Substitutions in a nanobody designed against a DUF6922 protein

The target is the DUF6922 domain-containing protein from Candidatus Sungbacteria.

Target sequence: METSMRVASLPEFFRPILWSYDMRQIDIWRDKKTIIVQSLNYGDLEHWQWLVRTYGREEIKKLLAEIPITEFRPRVRRLIMLIFGIEVFSHASRSTH

Starting nanobody, numbered sequentially: QVQLQESGGGLVQAGGSLRLSCAAAGRTSSIIEFGWFRQAPGKEREFVGTMDWSSGSTYYADSVKGRFIISRDNAKNTVYLQMNSLKPEDTAVYYCAAKVPSSTGMRRTNYWGQGTQVTVSS

Predicted starting complex, target first:
Amino acid sequence: METSMRVASLPEFFRPILWSYDMRQIDIWRDKKTIIVQSLNYGDLEHWQWLVRTYGREEIKKLLAEIPITEFRPRVRRLIMLIFGIEVFSHASRSTH
Amino acid sequence: QVQLQESGGGLVQAGGSLRLSCAAAGRTSSIIEFGWFRQAPGKEREFVGTMDWSSGSTYYADSVKGRFIISRDNAKNTVYLQMNSLKPEDTAVYYCAAKVPSSTGMRRTNYWGQGTQVTVSS
């Protein structure tokens, strides 16, 4: 697809939530996990809508199943589960003995 | 190695104005972007606004858009935050940050000032 050969860049409204990153080096497809985690943790509705439009709900849901719950701030976990239809987050296990 | 020093904070009545300064020293030629952040007591640090060093392009948080203006003096390696129409909810410690390229990966190295207190009384 010739349209897929054009360089895509993140909208400027990502500057606040990705300020600690070099947005000139971010690739929307290679770095989608970073973009999703930062957007769900710190973004607003506009960021979440952009994620769904760009990656699709099923791809986001698939990635969320692979990401430990500890990557997400407590206050957003419930909303993520509701919006993406997730009943259980992945957990990072640690030895208890 | 970049050192940042904020100044210009103080006590001001609601509706008033203040201008904060952030002077950069050290290896300043590597700075690619300046940011202003703030932290009110009991709250997380929040983004206020940013300026790309080379282009001068700015971006502001919605809560301050139209009231706060970032400007710069390239010769002095200084960025300013002009705060107008101040409200009590603008009360916070204001931090300047400078972003430099990382030697590895896409995550950048950030330098932070120690902060300057702004108190807006009603």
């Amino acid at each position: 697809m010739e349209t897929s050969m054009r360089v895509a860049s993140l909208p400027e409204f990502f500057r606040p939530i990705l300020w600690s990153y070099d947005m000139r080096q971010i690739d929307i497809w290679r770095d989608k996990k970073t973009i999703i985690v930062q957007s769900l943790n710190y973004g607003d509705l506009e960021h979440w809508q952009w994620l769904v439009r760009t990656y699709g709900r099923e791809e986001i849901k698939k990635l969320l199943a692979e990401i430990p719950i500890t990557e997400f701030r407590p206050r957003v976990r419930r909303l993520i589960m509701l919006i993406f239809g997730i009943e259980v987050f992945s957990h990072a296990s640690r030895s208890t003995h | 190695q970049v050192q940042l020093q904020e100044s210009g904070g103080g006590l001001v009545q609601a509706g008033g104005s203040l201008r904060l300064s952030c002077a950069a020293a050290g290896r300043t030629s590597s700075i690619i972007e300046f940011g202003w952040f703030r932290q009110a007591p009991g709250k997380e640090r929040e983004f206020v606004g940013t300026m790309d060093w080379s282009s001068g392009s700015t971006y502001y948080a919605d809560s301050v858009k139209g009231r706060f203006i970032i400007s710069r003096d390239n010769a002095k390696n200084t960025v300013y935050l002009q705060m107008n129409s101040l409200k009590p909810e603008d009360t916070a410690v204001y931090y300047c940050a400078a972003k430099v390229p990382s030697s590895t990966g896409m995550r950048r190295t950030n330098y932070w000032g120690q902060g300057t207190q702004v108190t807006v009384s009603s």

All structures and binding effects described here are computed, and none is measured.

The first variant, T50W+N110S, is predicted to be strongly deleterious relative to the starting design. The nanobody's Thr50 in CDR2 and Asn110 in CDR3 both lie against target Trp19, with Thr50 hydrogen bonding to it and Asn110 to the adjacent Ser20. The variant has no reliable placement on the target. A second indole may crowd Trp19 while the shorter serine leaves it less covered. The starting design remains the parent.

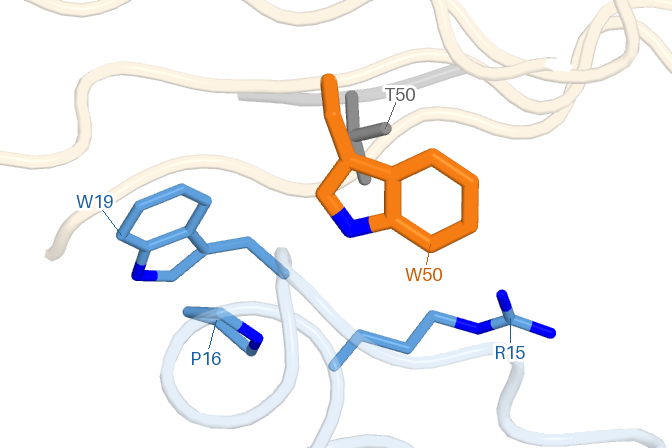
T50W near target Arg15, Pro16 and Trp19, with the old side chain in gray, the new one in orange and target residues in blue. These views use one predicted model apiece and draw its polar contacts as dashes; the description keeps to bonds found in a majority of the models.

For S57K+T58K, the predicted effect is strongly negative. Both CDR2 residues only graze target Arg15 in the parent, and the variant yields no trustworthy complex. Two lysines so close to an arginine would plausibly be repelled by it.

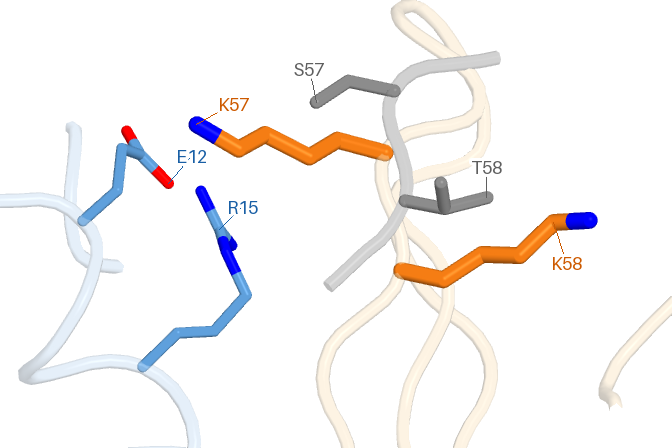
S57K+T58K beside target Glu12 and Arg15.

A97F+A98S is predicted to bind far more weakly. At the base of the parent's CDR3, Ala97 rests against target Trp19 and Ala98 just reaches it. The new side chains cannot be placed with confidence, but a phenyl ring may need space that the target's indole already occupies.

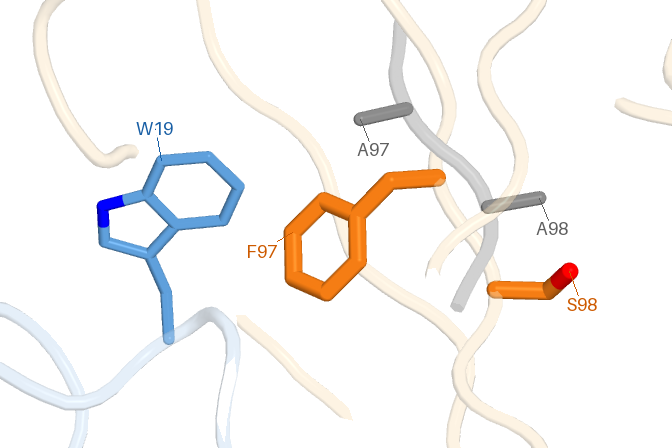
A97F+A98S with target Trp19.

The pair E33L+S57Y is predicted to be very harmful. Glu33, in the nanobody's CDR1, forms a salt bridge with target Arg15 and both touches and hydrogen bonds to Trp19. Leucine can make neither polar interaction, and tyrosine adds bulk where Ser57 skims the same arginine. Either could matter, and no dependable binding mode emerges to separate them.

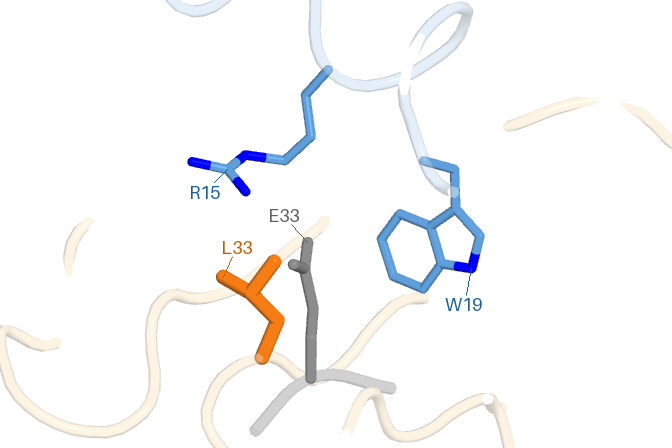
E33L with target Arg15 and Trp19.

K99L+M106L, both in CDR3, is predicted to be deleterious. The parent's Lys99 lies along target Trp19 and hydrogen bonds to its backbone. Its Met106 contacts target Tyr21, Ile26, Asp31 and Thr34 and makes a main-chain hydrogen bond with Asp22. The variant's position is uncertain, but leucine lacks the lysine's amine and may fit less readily than flexible methionine.

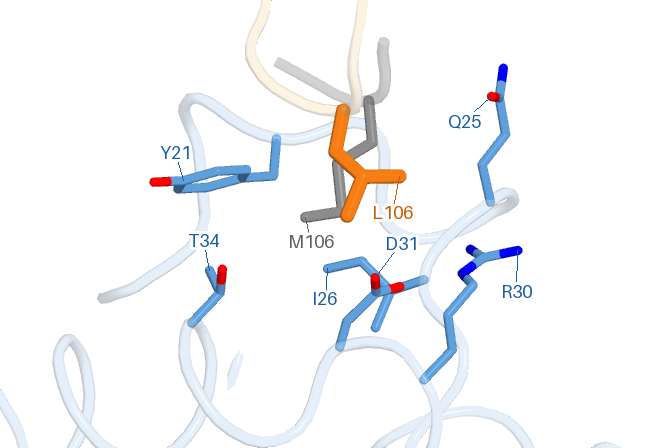
M106L among target Tyr21, Ile26, Asp31 and Thr34.

Weaker binding is predicted for S57G+G105H. Glycine at nanobody position 57 loses the serine's glancing contact with target Arg15. In CDR3, Gly105 brushes target Gln25, and histidine extends that to Arg30 and Asp31 without engaging any of them firmly. Such marginal contacts do not explain the result.

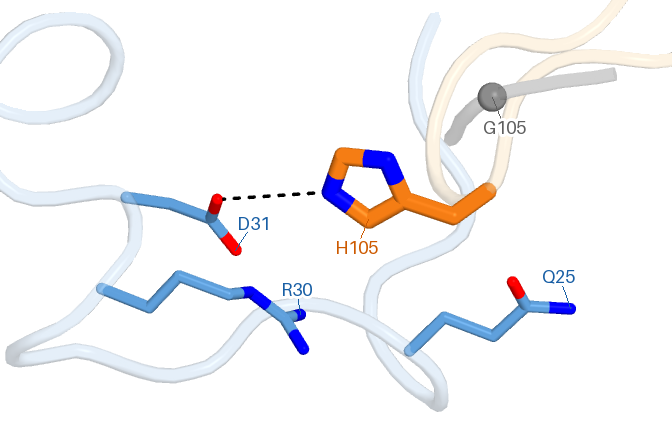
G105H near target Gln25, Arg30 and Asp31.

M106R+R108V is predicted to be beneficial, and it becomes the parent. In CDR3, Arg106 gives up methionine's contacts with target Tyr21 and Thr34, lies across Gln25, Ile26 and Arg30, and forms a salt bridge with Asp31, although this puts it near the like charge of Arg30. The nanobody's Val108 loses the arginine's salt bridge to target Asp22 but now fits against Ser20 and Tyr21 as well as Asp22. The main-chain hydrogen bonds from these positions to target Asp22 and Ser20 persist.

Valine favors an extended backbone, which may suit this pairing with the target loop, but the gain cannot be assigned to either substitution alone. Elsewhere in the nanobody, Ser57 gains a backbone hydrogen bond with target Arg15, Glu33 and Thr50 lose their hydrogen bonds to target Trp19, and Asn110 exchanges packing against that tryptophan for a hydrogen bond.

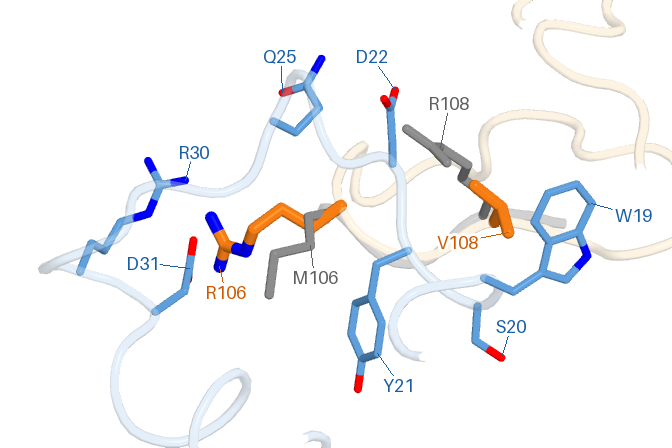
M106R+R108V with target Ser20, Tyr21, Asp22, Gln25, Arg30 and Asp31.

G35L+R106S is predicted to bind more tightly, and it takes over as parent with Val108 retained. Gly35 in CDR1 scarcely reaches target Trp19, whereas leucine sits against it, probably filling a gap with nonpolar surface. The nanobody's Ser106 keeps the main-chain bond to target Asp22 and the contacts with Gln25 and Ile26, shedding both the Asp31 salt bridge and the close approach to Arg30.

The nanobody's hold on target Trp19 also shifts. Glu33, Thr50 and Ala97 no longer pack against it, Asn110 now does and hydrogen bonds to its backbone, and Lys99 gains a bond to the backbone of target Leu18. Better packing and relief of charge repulsion are both reasonable readings.

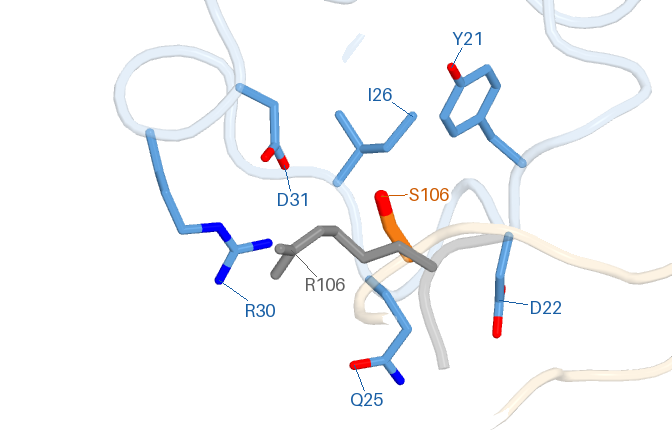
R106S near target Asp22, Gln25, Ile26, Arg30 and Asp31.

With S57W+S106H, the predicted effect is strongly negative. The parent's Ser57 now hydrogen bonds to target Arg15 through both backbone and side chain. Tryptophan replaces these bonds with packing against Glu12 and Arg15, and nanobody Thr50 loses its contact with that arginine. His106 keeps the main-chain bond to target Asp22 and the Gln25 contact but trades Ile26 for Asp31. The lost hydrogen bonds are a likely cost, though the histidine may contribute.

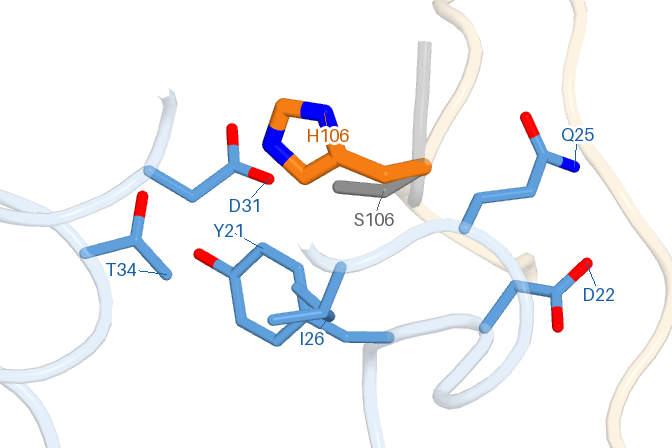
S106H with target Asp22, Gln25, Ile26 and Asp31.

I32F+L35Y, both in CDR1, is predicted to be harmful. Phe32 keeps isoleucine's contact with target Asp22 and adds Arg24, while Tyr35 stays against target Trp19 and adds a hydrogen bond to the backbone of Arg15. The added contacts leave the loss unexplained, although two aromatic rings might be hard to accommodate here.

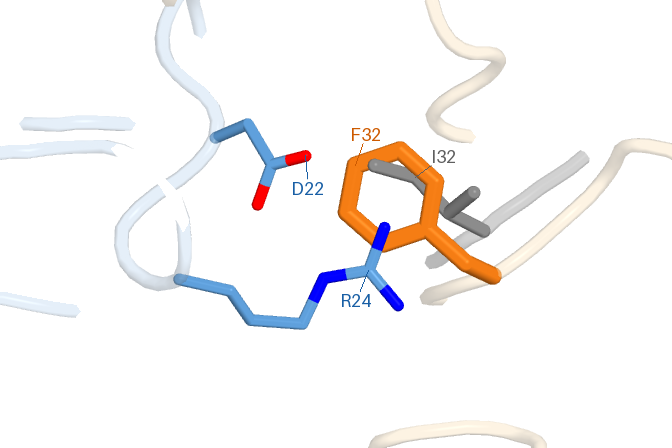
I32F beside target Asp22 and Arg24.

Much weaker binding is predicted for R107E+V108L. In the parent's CDR3, Arg107 lies on target Tyr21 and hydrogen bonds to it, while Val108 runs along target Ser20 to Asp22. The variant finds no convincing orientation. Glutamate reverses a charge near the target's acidic Asp22, and leucine branches farther from the backbone than valine, so either could disturb the pairing of the two loops.

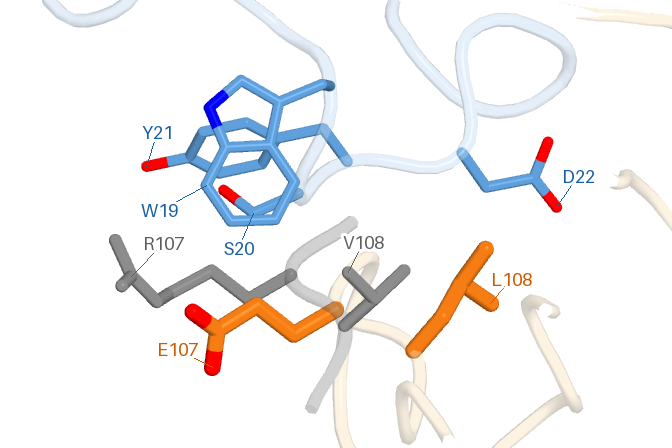
R107E+V108L along target Trp19, Ser20, Tyr21 and Asp22.

D52N+N110W is predicted to be strongly deleterious. Asp52 in CDR2, salt-bridged to target Arg24 in the starting design, has only faint contact with Arg15 and Arg24 in this parent. The nanobody's Asn110 is more closely engaged, packing against target Trp19 and bonding to its backbone. Replacing that small amide with an indole seems the greater disturbance, but the modelled complex is too uncertain to confirm it.

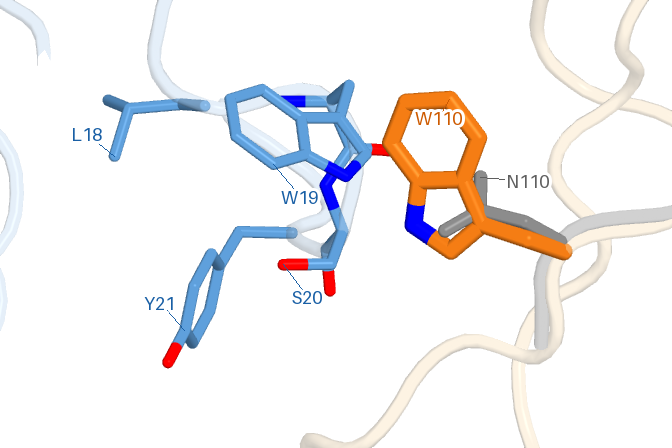
N110W, laid onto the parent's pose, with target Leu18, Trp19, Ser20 and Tyr21.

S106W+N110F has a large negative predicted effect. The parent's Ser106 sits against target Gln25 and Ile26, where a rigid indole may not fit. Phenylalanine at nanobody position 110 has no side-chain group to hydrogen bond with the backbone of target Trp19. Without a credible bound structure, both explanations remain inferences.

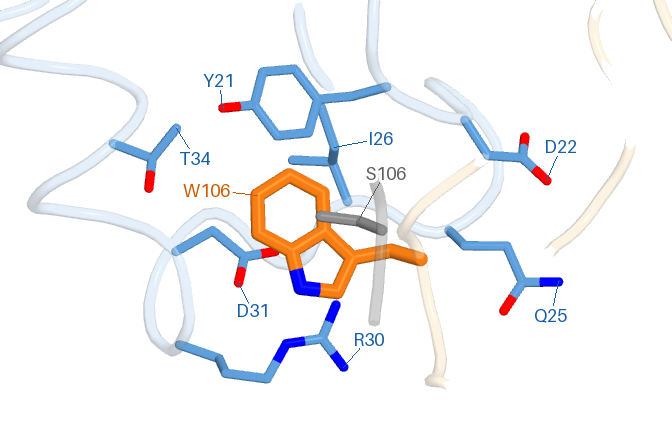
S106W among target Tyr21, Asp22, Gln25, Ile26 and Asp31.

The combination L35F+R107K is predicted to bind more weakly. Phe35 still contacts target Trp19, and Lys107 still lies on target Tyr21 but lacks the arginine's hydrogen bond. The nanobody's Lys99 loses its bond to the backbone of target Leu18 and gains contact with Tyr21. Its Asn110 picks up a hydrogen bond to target Ser20, and its Trp112 meets Trp19. These additions apparently fail to offset the lost bonds or the larger side chain at 35.

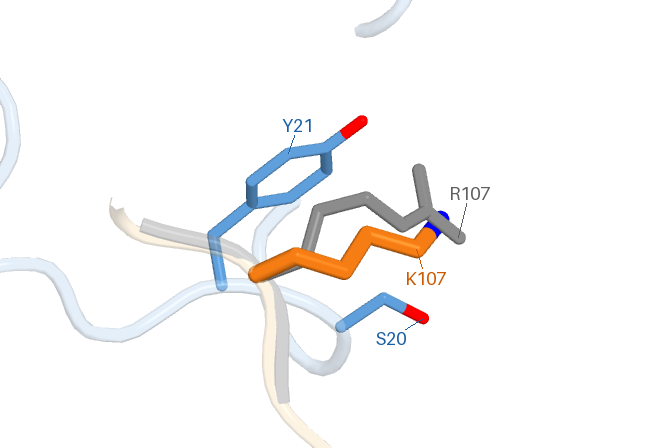
R107K next to target Ser20 and Tyr21.

S57R+S106G is predicted to be deleterious. Arg57 forfeits the serine's hydrogen bonds to target Arg15 and finds no lasting partner. Gly106 preserves the main-chain bond with target Asp22 but has no side chain to offer Gln25 and Ile26. Target Arg15 also loses contact with nanobody Tyr59 and lies near the like charge of Lys99, so the cost may arise at both sites.

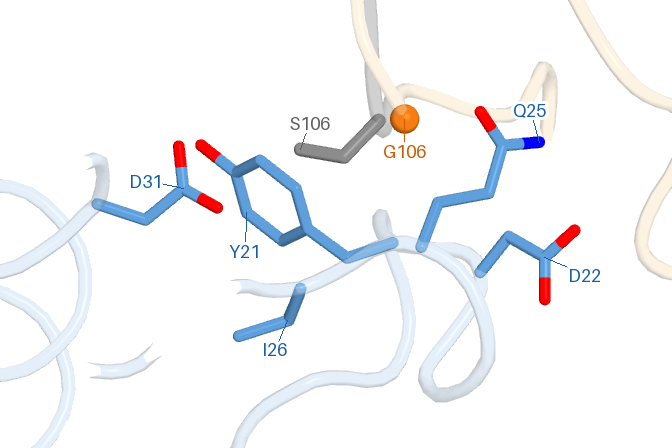
S106G with target Asp22, Gln25 and Ile26.

For L35F+S106T, the predicted effect is negative. Phe35 contacts target Trp19 as leucine does, Thr106 reproduces serine's interactions with target Asp22, Gln25 and Ile26, and nanobody Lys99 gains contact with target Tyr21. Nothing in these contacts accounts for the decline. Still, every variant with an aromatic residue at 35 falls behind the parent, suggesting that leucine has the better shape.

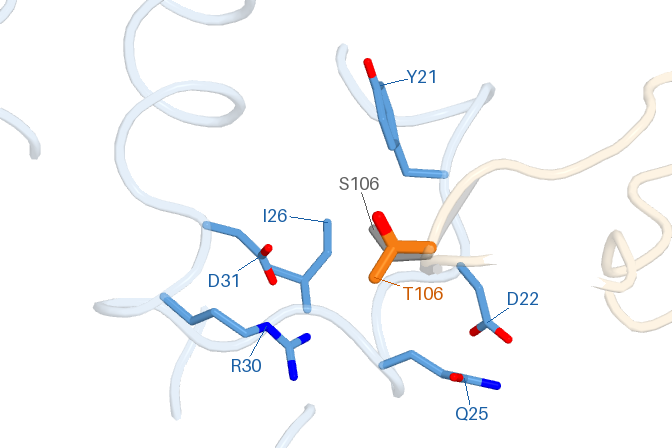
S106T near target Tyr21, Asp22, Gln25 and Ile26.

S54D+N110W is predicted to be very harmful. Ser54 in CDR2 hardly reaches target Arg24, whose charge would ordinarily suit an aspartate, while tryptophan again removes the amide that meets target Trp19. No well-defined complex results. Every variant replacing nanobody Asn110 fares much worse than its parent, which implicates that position even though it is never changed alone.

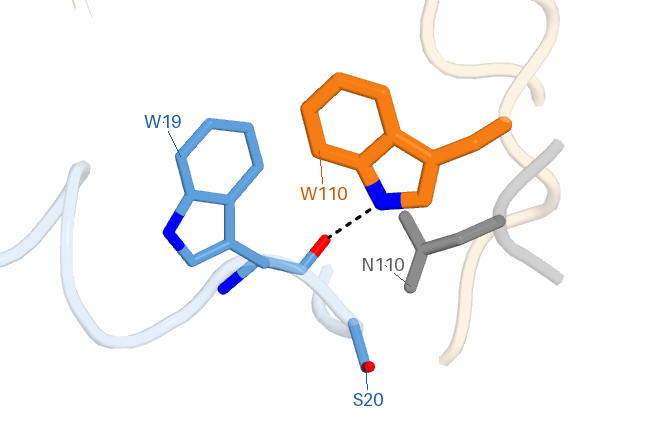
N110W beside target Trp19 and Ser20.

The best design carries G35L+M106S+R108V relative to the start. It is predicted to bind far more tightly than the starting nanobody, with moderate confidence in the modelled interface.

Final sequence: QVQLQESGGGLVQAGGSLRLSCAAAGRTSSIIEFLWFRQAPGKEREFVGTMDWSSGSTYYADSVKGRFIISRDNAKNTVYLQMNSLKPEDTAVYYCAAKVPSSTGSRVTNYWGQGTQVTVSS

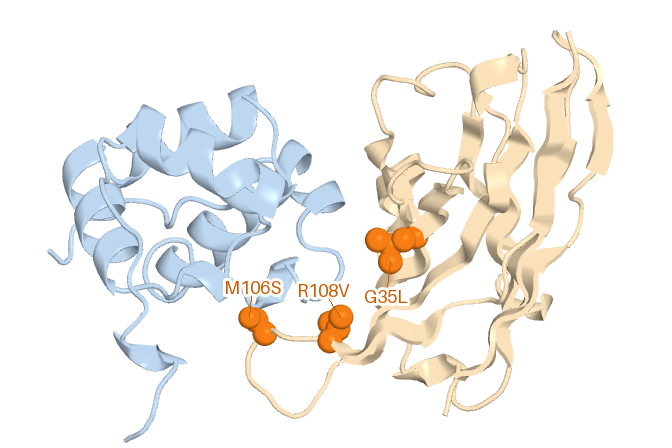
The final complex, with the target in pale blue, the nanobody in pale orange and side chains that differ from the start as orange spheres.

The predictions favor a binder that surrounds target Trp19 without crowding it. Nanobody Leu35 and framework Phe37 provide nonpolar surface, while Lys99 and Asn110 combine packing with hydrogen bonds to the target backbone. Alongside, CDR3 pairs its main chain with target Ser20 and Asp22, doing best with a small serine at 106, an arginine at 107 that bonds to target Tyr21, and a compact valine at 108.

Around target Arg15, the models favor an acidic partner at nanobody position 33, a small hydrogen-bonding residue at 57, and packing from Thr50 and Tyr59. The framework completes the interface, with aromatic Phe47 against target Pro16 and acidic Glu44 bridging to target Arg73 and Arg75, though neither is varied here.

Because the substitutions come in pairs, warnings about single positions are tentative. The predictions argue against aromatic residues at nanobody positions 35, 50, 97 and 110, bulky or basic residues at 57, a negative charge at 107, and removal of the polar groups at 33, 99 and 110.